Client: Which surface of the target does this minibinder cover?

Consultant: The target is a DUF3793 family protein from Ruminococcus. The binder lies across several strands and their neighboring helices and loops, where hydrophobic side chains mix with charged ones. All binding effects here are inferred from computed structures, without experimental testing.

Client: The target sequence is: MSETKEFERELALHTAPAMLGAKPANLLTMEGNSRTISENVARFNKKAAQKGLHIKELRRIGNRTLMLLYNERLLNKRLCEEEVRKMFCGFGYGACKDCPQYLEKLCDRMDESGDFPHEIGLFLGYPVGDIKGFIANKGQNCLLCGYWKVYSDAEGARRTFKRYNNCTKYMVDCLAHGKDIYSALRIS

The 68-residue starting binder is: MEERIREVARRLGLSRSYVFELERAARRYGDAVESLVRTVEQEVRENGTIIFEDFLRFFHKFDRAVER

Predicted structure:
Amino acid sequence: MSETKEFERELALHTAPAMLGAKPANLLTMEGNSRTISENVARFNKKAAQKGLHIKELRRIGNRTLMLLYNERLLNKRLCEEEVRKMFCGFGYGACKDCPQYLEKLCDRMDESGDFPHEIGLFLGYPVGDIKGFIANKGQNCLLCGYWKVYSDAEGARRTFKRYNNCTKYMVDCLAHGKDIYSALRIS
Amino acid sequence: MEERIREVARRLGLSRSYVFELERAARRYGDAVESLVRTVEQEVRENGTIIFEDFLRFFHKFDRAVER
């Protein structure tokens, strides 16, 4: 499988919900040469911009690059939610004015500590109540574990998990039938 | 180390994508990956499963440790 085909497969497996507009963002990681990964990212960002989709490289350690694929419209809407903004202020994002500044701050936060920033769930569209529950319980004793650890409304979370699974199935099926990710996203 | 990873994956029901990433790390770092495998085992033991973002978080911490 070519490196481009491998890159697209990883997007389909790990970022389909964001690509299809079901959540603001997804994380993925890629092992490989820094230049090759950056070339694939640049190509994606150029082609997928018409759908408001972008990949931000967050951090590289050794031969592995951590990245965020986000839907610009959905992430901007998420960042404008009052409860979300309040939580972000508590993590030090109070001076951030727009999505690029939030993403640069996220990169800085990843560099400051050896741990993943706890606020990542805000970018990924997790319900605020479940983020609070995760923090309060130190990630233990959730009601349900799937795309995130659920602390309330398990039935609503199950419906969302099913929607995300359907997104992944769609994209993976498209690739299995010979389409590339751009064709699957209806990008010419 | 790859046999260790396959046994853990079978026992815990880990998806193929997790196994793939663990096996790639084992080819590069050898037995150092044991600490990451144990962390994943503990997470599944405590929660019945492991979410992808937590897997990436543990992997990120592992990557920092071995690249030092």
């Amino acid at each position: 499988m070519s490196e481009t085909k491998e890159f697209e497969r990883e997007l389909a497996l790990h970022t389909a919900p964001a690509m299809l507009g079901a959540k603001p963002a997804n994380l993925l990681t890629m092992e490989g040469n820094s230049r090759t990964i950056s070339e694939n990212v640049a190509r994606f960002n150029k082609k997928a911009a018409q759908k408001g989709l972008h990949i931000k490289e967050l951090r590289r350690i050794g031969n592995r690059t951590l990245m965020l694929l986000y839907n610009e419209r959905l992430l901007n809407k998420r960042l404008c939610e009052e409860e979300v903004r309040k939580m972000f202020c508590g993590f030090g994002y109070g001076a951030c004015k727009d999505c690029p500044q939030y993403l640069e701050k996220l990169c800085d936060r990843m560099d400051e500590s050896g741990d993943f920033p706890h606020e990542i769930g805000l970018f990924l569209g997790y319900p605020v109540g479940d983020i609070k529950g995760f923090i309060a319980n130190k990630g233990q004793n959730c009601l349900l574990c799937g795309y995130w650890k659920v602390y309330s409304d398990a039935e609503g979370a199950r419906r969302t998990f099913k929607r995300y699974n359907n997104c992944t199935k769609y994209m993976v099926d498209c690739l299995a039938h010979g389409k590339d990710i751009y064709s699957a996203l209806r990008i010419s | 180390m790859e046999e260790r990873i396959r046994e853990v994956a079978r026992r815990l029901g880990l998806s193929r994508s997790y196994v793939f990433e663990l096996e790639r790390a084992a080819r590069r770092y050898g037995d150092a990956v044991e600490s990451l495998v144990r962390t994943v085992e503990q997470e599944v033991r405590e929660n019945g499963t492991i979410i992808f973002e937590d897997f990436l978080r543990f992997f990120h911490k592992f990557d920092r440790a071995v690249e030092r």

The first step is H60→W in the binder's helix 4, where histidine rests against target I61 and F116. What happens?

Consultant: Predicted affinity falls, and the starting design remains the incumbent, the best so far. The variant has no reliable placement, so I can only suggest that tryptophan's shape fits this site poorly.

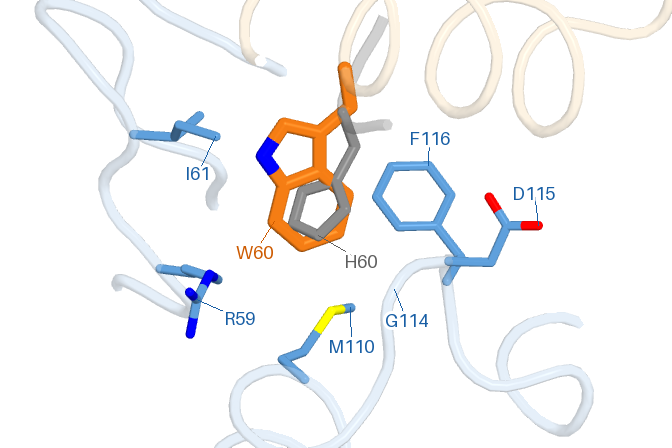
H60→W, with the old side chain gray, the new one orange, and target residues including I61, M110 and F116 blue. The close-ups each come from a single predicted structure, whose polar contacts are dashed; a bond that most other predictions lack is treated as absent in the text.

Client: What about D54→E, also in helix 4? The aspartate forms a salt bridge with target K149.

Consultant: Predicted affinity is essentially unchanged, so D54 stays. Glutamate loses the bridge and only grazes target F134. Elsewhere, binder S17 gains a hydrogen bond to target H14, while binder E21 approaches the like-charged target E31. These effects may cancel.

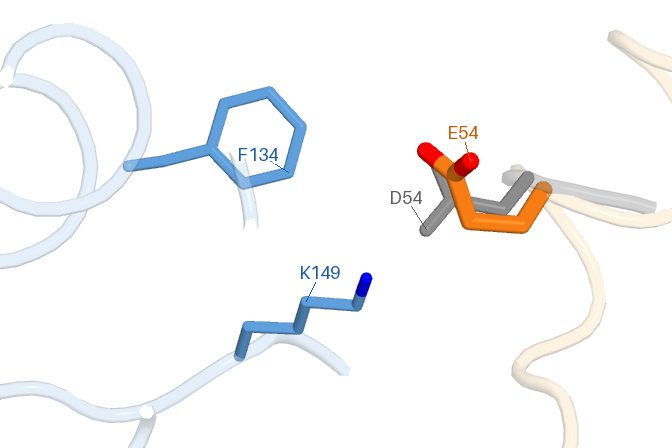
D54→E beside target F134 and K149.

Client: Binder N47, in helix 3, brushes target G139, Q140, N141 and K149. How does N47→W fare?

Consultant: It is predicted to diminish binding greatly and is dropped. No dependable complex emerges. Perhaps a bulky ring has no room beside that target loop, despite the asparagine's light contact.

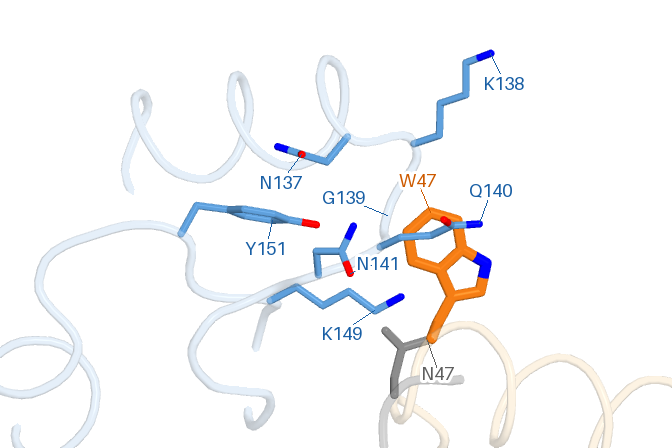
N47→W laid onto the earlier design's pose, near target G139, Q140, N141 and K149.

Client: In helix 2, binder F20 hardly reaches target E6. What does F20→R do?

Consultant: Predicted affinity rises, making this the incumbent. Arginine forms a salt bridge with target E10, although binder K61 loses its bridge to target D115. A long, positive side chain probably suits this acidic helix better than an aromatic ring does.

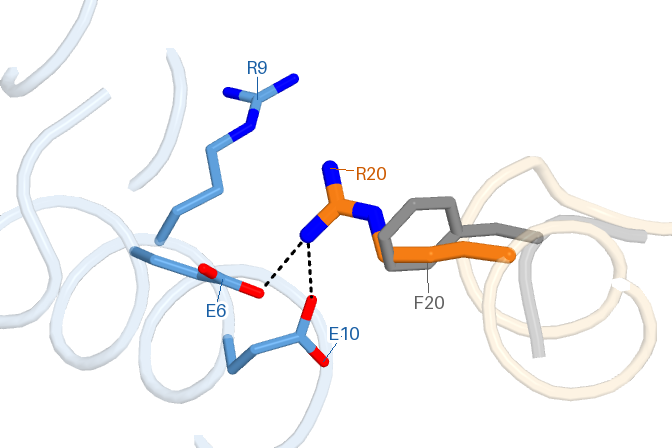
F20→R with target E6, R9 and E10.

Client: Nearby, binder S17 lightly touches target H14. And S17→G?

Consultant: Predicted affinity falls, so serine stays. Glycine still skims H14. Binder H60 and R64 gain hydrogen bonds to the backbone of target G114, but binder L56 loses contact with target L28. That lost packing, or glycine's tendency to loosen helices, may be responsible.

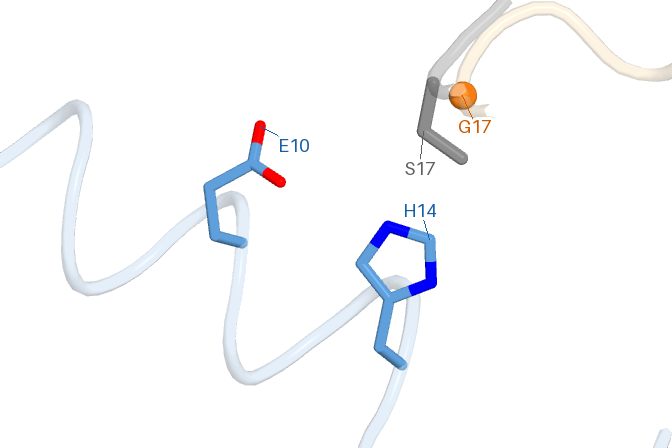
S17→G near target E10 and H14.

Client: Binder E67, at the end of helix 4, lies against target I61 and G62. What follows from E67→K?

Consultant: Predicted affinity falls sharply, and the incumbent stands. There is no trustworthy pose to inspect, but a positive charge may be unwelcome near a stretch of the target carrying R59 and R64.

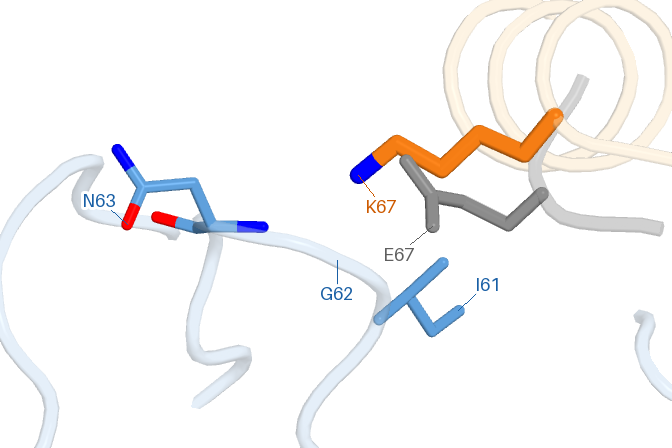
E67→K with target I61, G62 and N63.

Client: And E67→L, replacing that same glutamate against target I61 and G62?

Consultant: Predicted affinity holds about level, and the replacement is not kept. Leucine retains the packing against I61. This suggests that the negative charge is dispensable, and that lysine's trouble comes from what it introduces.

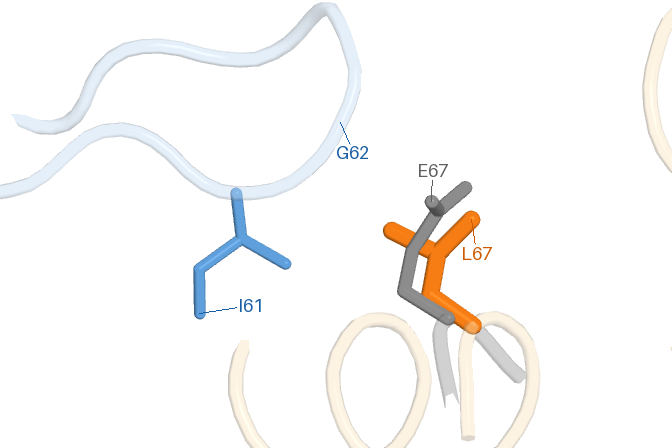
E67→L beside target I61 and G62.

Client: R20→E reverses the binder charge that pairs with target E10. What is the result?

Consultant: A large fall in predicted affinity, so arginine is retained. Glutamate finds a salt bridge with target R9 but sits close to the negative E10. The binder shifts, and its E53 loses packing against target L27. Repulsion and displacement likely outweigh the new bridge.

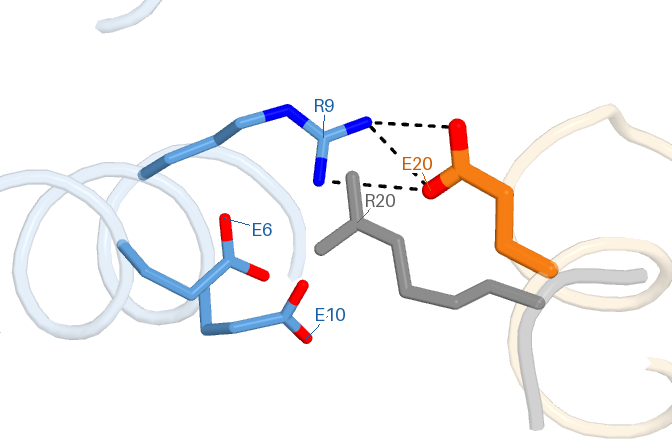
R20→E among target E6, R9 and E10.

Client: Binder E53, in helix 4, contacts target L27 and L124 and hydrogen-bonds to Y126. How about E53→I?

Consultant: This step is predicted to diminish binding severely and is discarded. The binder's position becomes uncertain. Isoleucine is hydrophobic like those leucines, but it lacks glutamate's reach and polar tip, which this site may need.

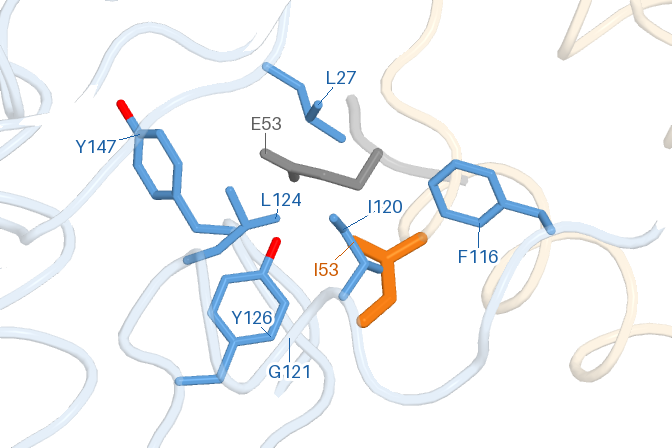
E53→I with target residues including L27, L124 and Y126.

Client: In the incumbent, H60 nestles against target R59, I61 and F116. What does H60→F give?

Consultant: Predicted affinity falls steeply, so histidine remains. No convincing bound arrangement appears. Phenylalanine is only somewhat larger, which suggests that a ring alone is insufficient and that histidine's polar nitrogens or exact shape matter.

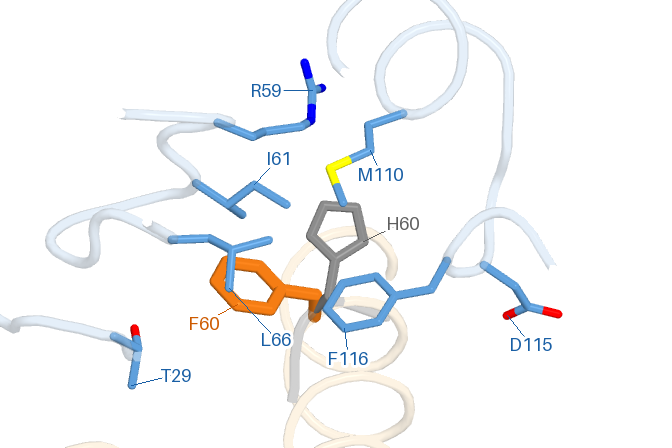
H60→F amid target residues including R59, I61, M110 and F116.

Client: Its neighbor in helix 4, F59, leans on target R64. What about F59→L?

Consultant: That is predicted to boost binding greatly, and it joins R20 in a new incumbent. Leucine still leans on target R64, while binder E53 loses its hydrogen bond to target Y126. The contacts don't explain the gain, though a smaller side chain might let the helix seat more comfortably.

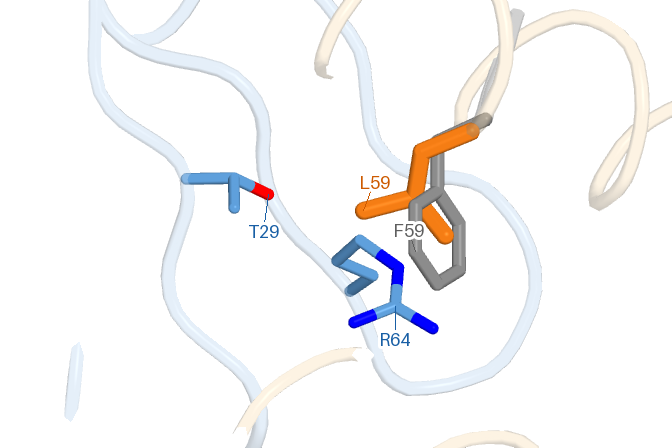
F59→L beside target T29 and R64.

Client: Binder H60 now touches target M110 as well as R59, I61 and F116. How does H60→K compare?

Consultant: Predicted affinity falls far below the incumbent's, and the variant is set aside. It cannot be placed with confidence. Lysine gives up the flat ring and could be repelled by target R59.

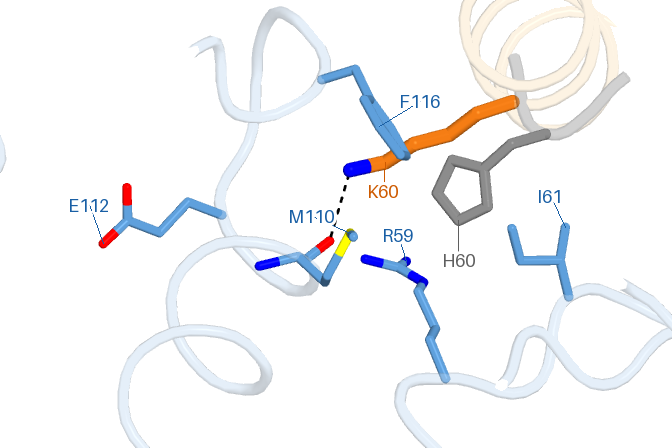
H60→K with target R59, I61, M110, E112 and F116.

Client: Binder E53 currently rests on target L27 and L124. What happens with E53→W?

Consultant: It is predicted to diminish binding substantially, so glutamate stays. Tryptophan contacts target L27, F116 and F134. Gains elsewhere include a bridge from binder D54 to target K149, but binder L56 and H60 lose packing against target L28 and R59, respectively. As with isoleucine, losing the carboxylate may be costly, and the bulk may also unsettle neighbors.

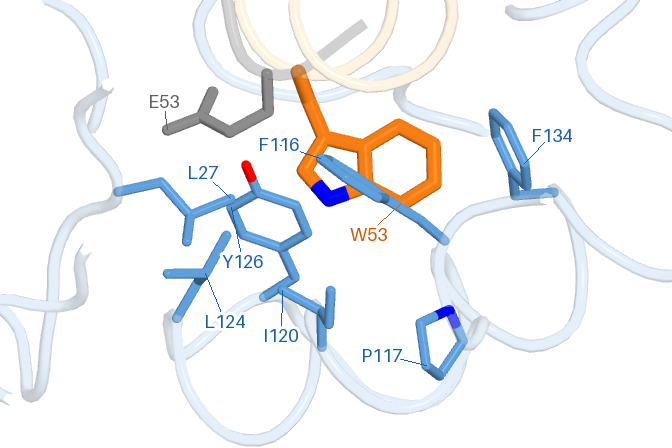
E53→W near target residues including L27, F116, L124 and F134.

Client: T49, in the binder loop before helix 4, sits against target C145. And T49→L?

Consultant: Predicted affinity falls markedly, leaving the incumbent in place. Leucine still meets C145, but binder E53 loses contact with target L27. The local contact offers no explanation; possibly threonine supports a loop shape that positions helix 4.

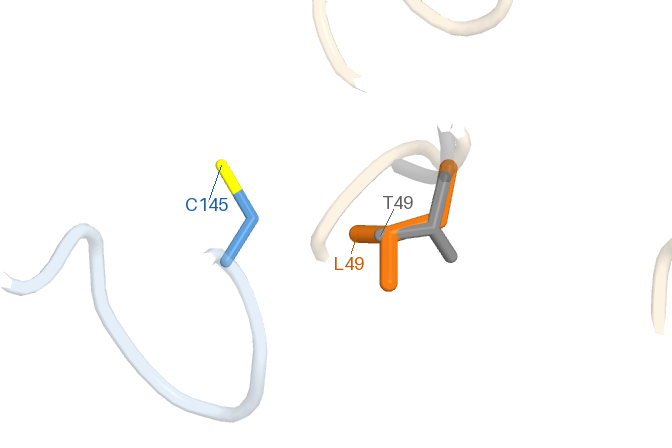
T49→L next to target C145.

Client: What about H60→I, where the binder's histidine meets target R59, I61, M110 and F116?

Consultant: The replacement is predicted to diminish binding heavily and is not adopted. Isoleucine keeps only I61 and F116. Despite polar gains elsewhere, binder I51 loses packing against target C145 and K149, and binder L56 against target L28. Histidine's compact, polar ring seems to fit in a way that tryptophan, phenylalanine, lysine and isoleucine do not.

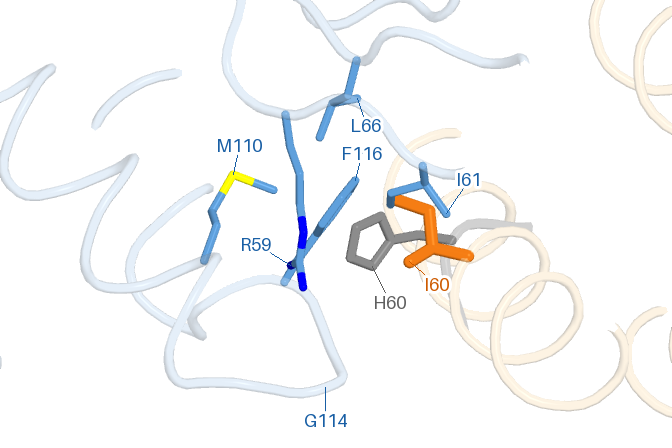
H60→I with target residues including R59, I61, M110 and F116.

Client: Binder I51, in the loop, lies against target C145, W148 and K149. What does I51→G do?

Consultant: Predicted affinity rises, and this becomes the incumbent. Glycine merely grazes target G146, but binder E53 gains a salt bridge with target K23 and a hydrogen bond to target N26. Binder S17 also hydrogen-bonds to target H14. A less bulky, more flexible loop may let these polar groups settle into place.

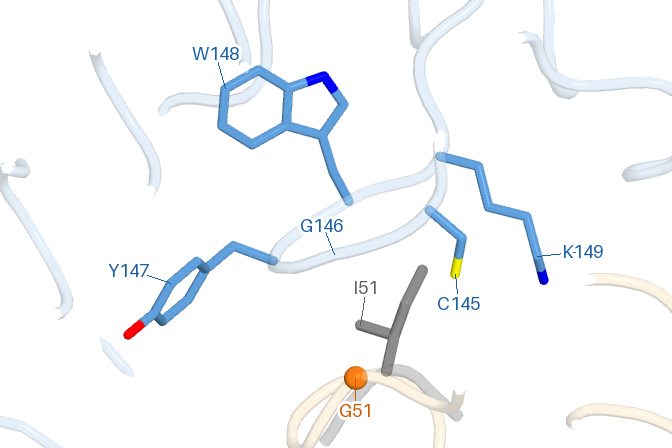
I51→G alongside target C145, G146, Y147, W148 and K149.

Client: Which design ranks best overall?

Consultant: The one carrying F20→R/I51→G/F59→L. Its predicted affinity is far above the starting design's, and its interface is modeled with confidence.

Its sequence is: MEERIREVARRLGLSRSYVRELERAARRYGDAVESLVRTVEQEVRENGTIGFEDFLRFLHKFDRAVER

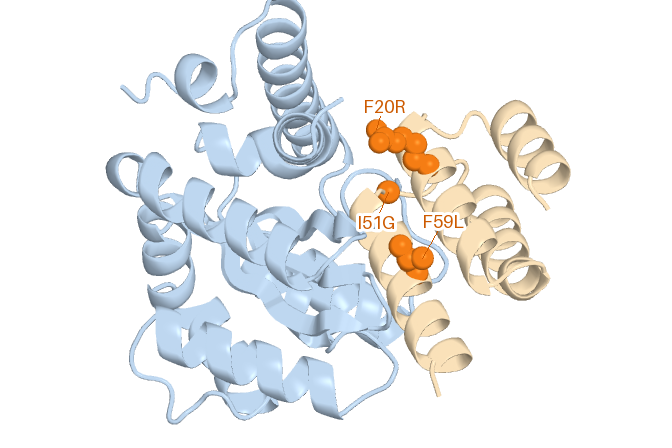
The whole final complex, with the target pale blue, the binder pale orange, and F20→R/I51→G/F59→L as orange spheres.

Client: So what does this target want from a binder?

Consultant: The predictions favor an interface built around helix 4. Keep histidine at binder position 60, against target R59, I61, M110 and F116. Keep glutamate at 53, where it packs against target L27 and L124 while making polar contacts with K23, N26 and Y126. Leucine is preferred over phenylalanine at 59, and binder L56 covers target L27, L28 and T29, though no replacement probes it.

On helix 2, they favor arginine at 20, which bridges to target E6 and E10 in the best design, and serine over glycine at 17. In the binder's loop, they favor threonine at 49 and glycine at 51. Glutamate at 54 and leucine at 67 are tolerated without predicted benefit.

They argue against negative charge at binder position 20, lysine at 67, tryptophan at 47, leucine at 49, hydrophobic replacements at 53, and every alternative tried at 60.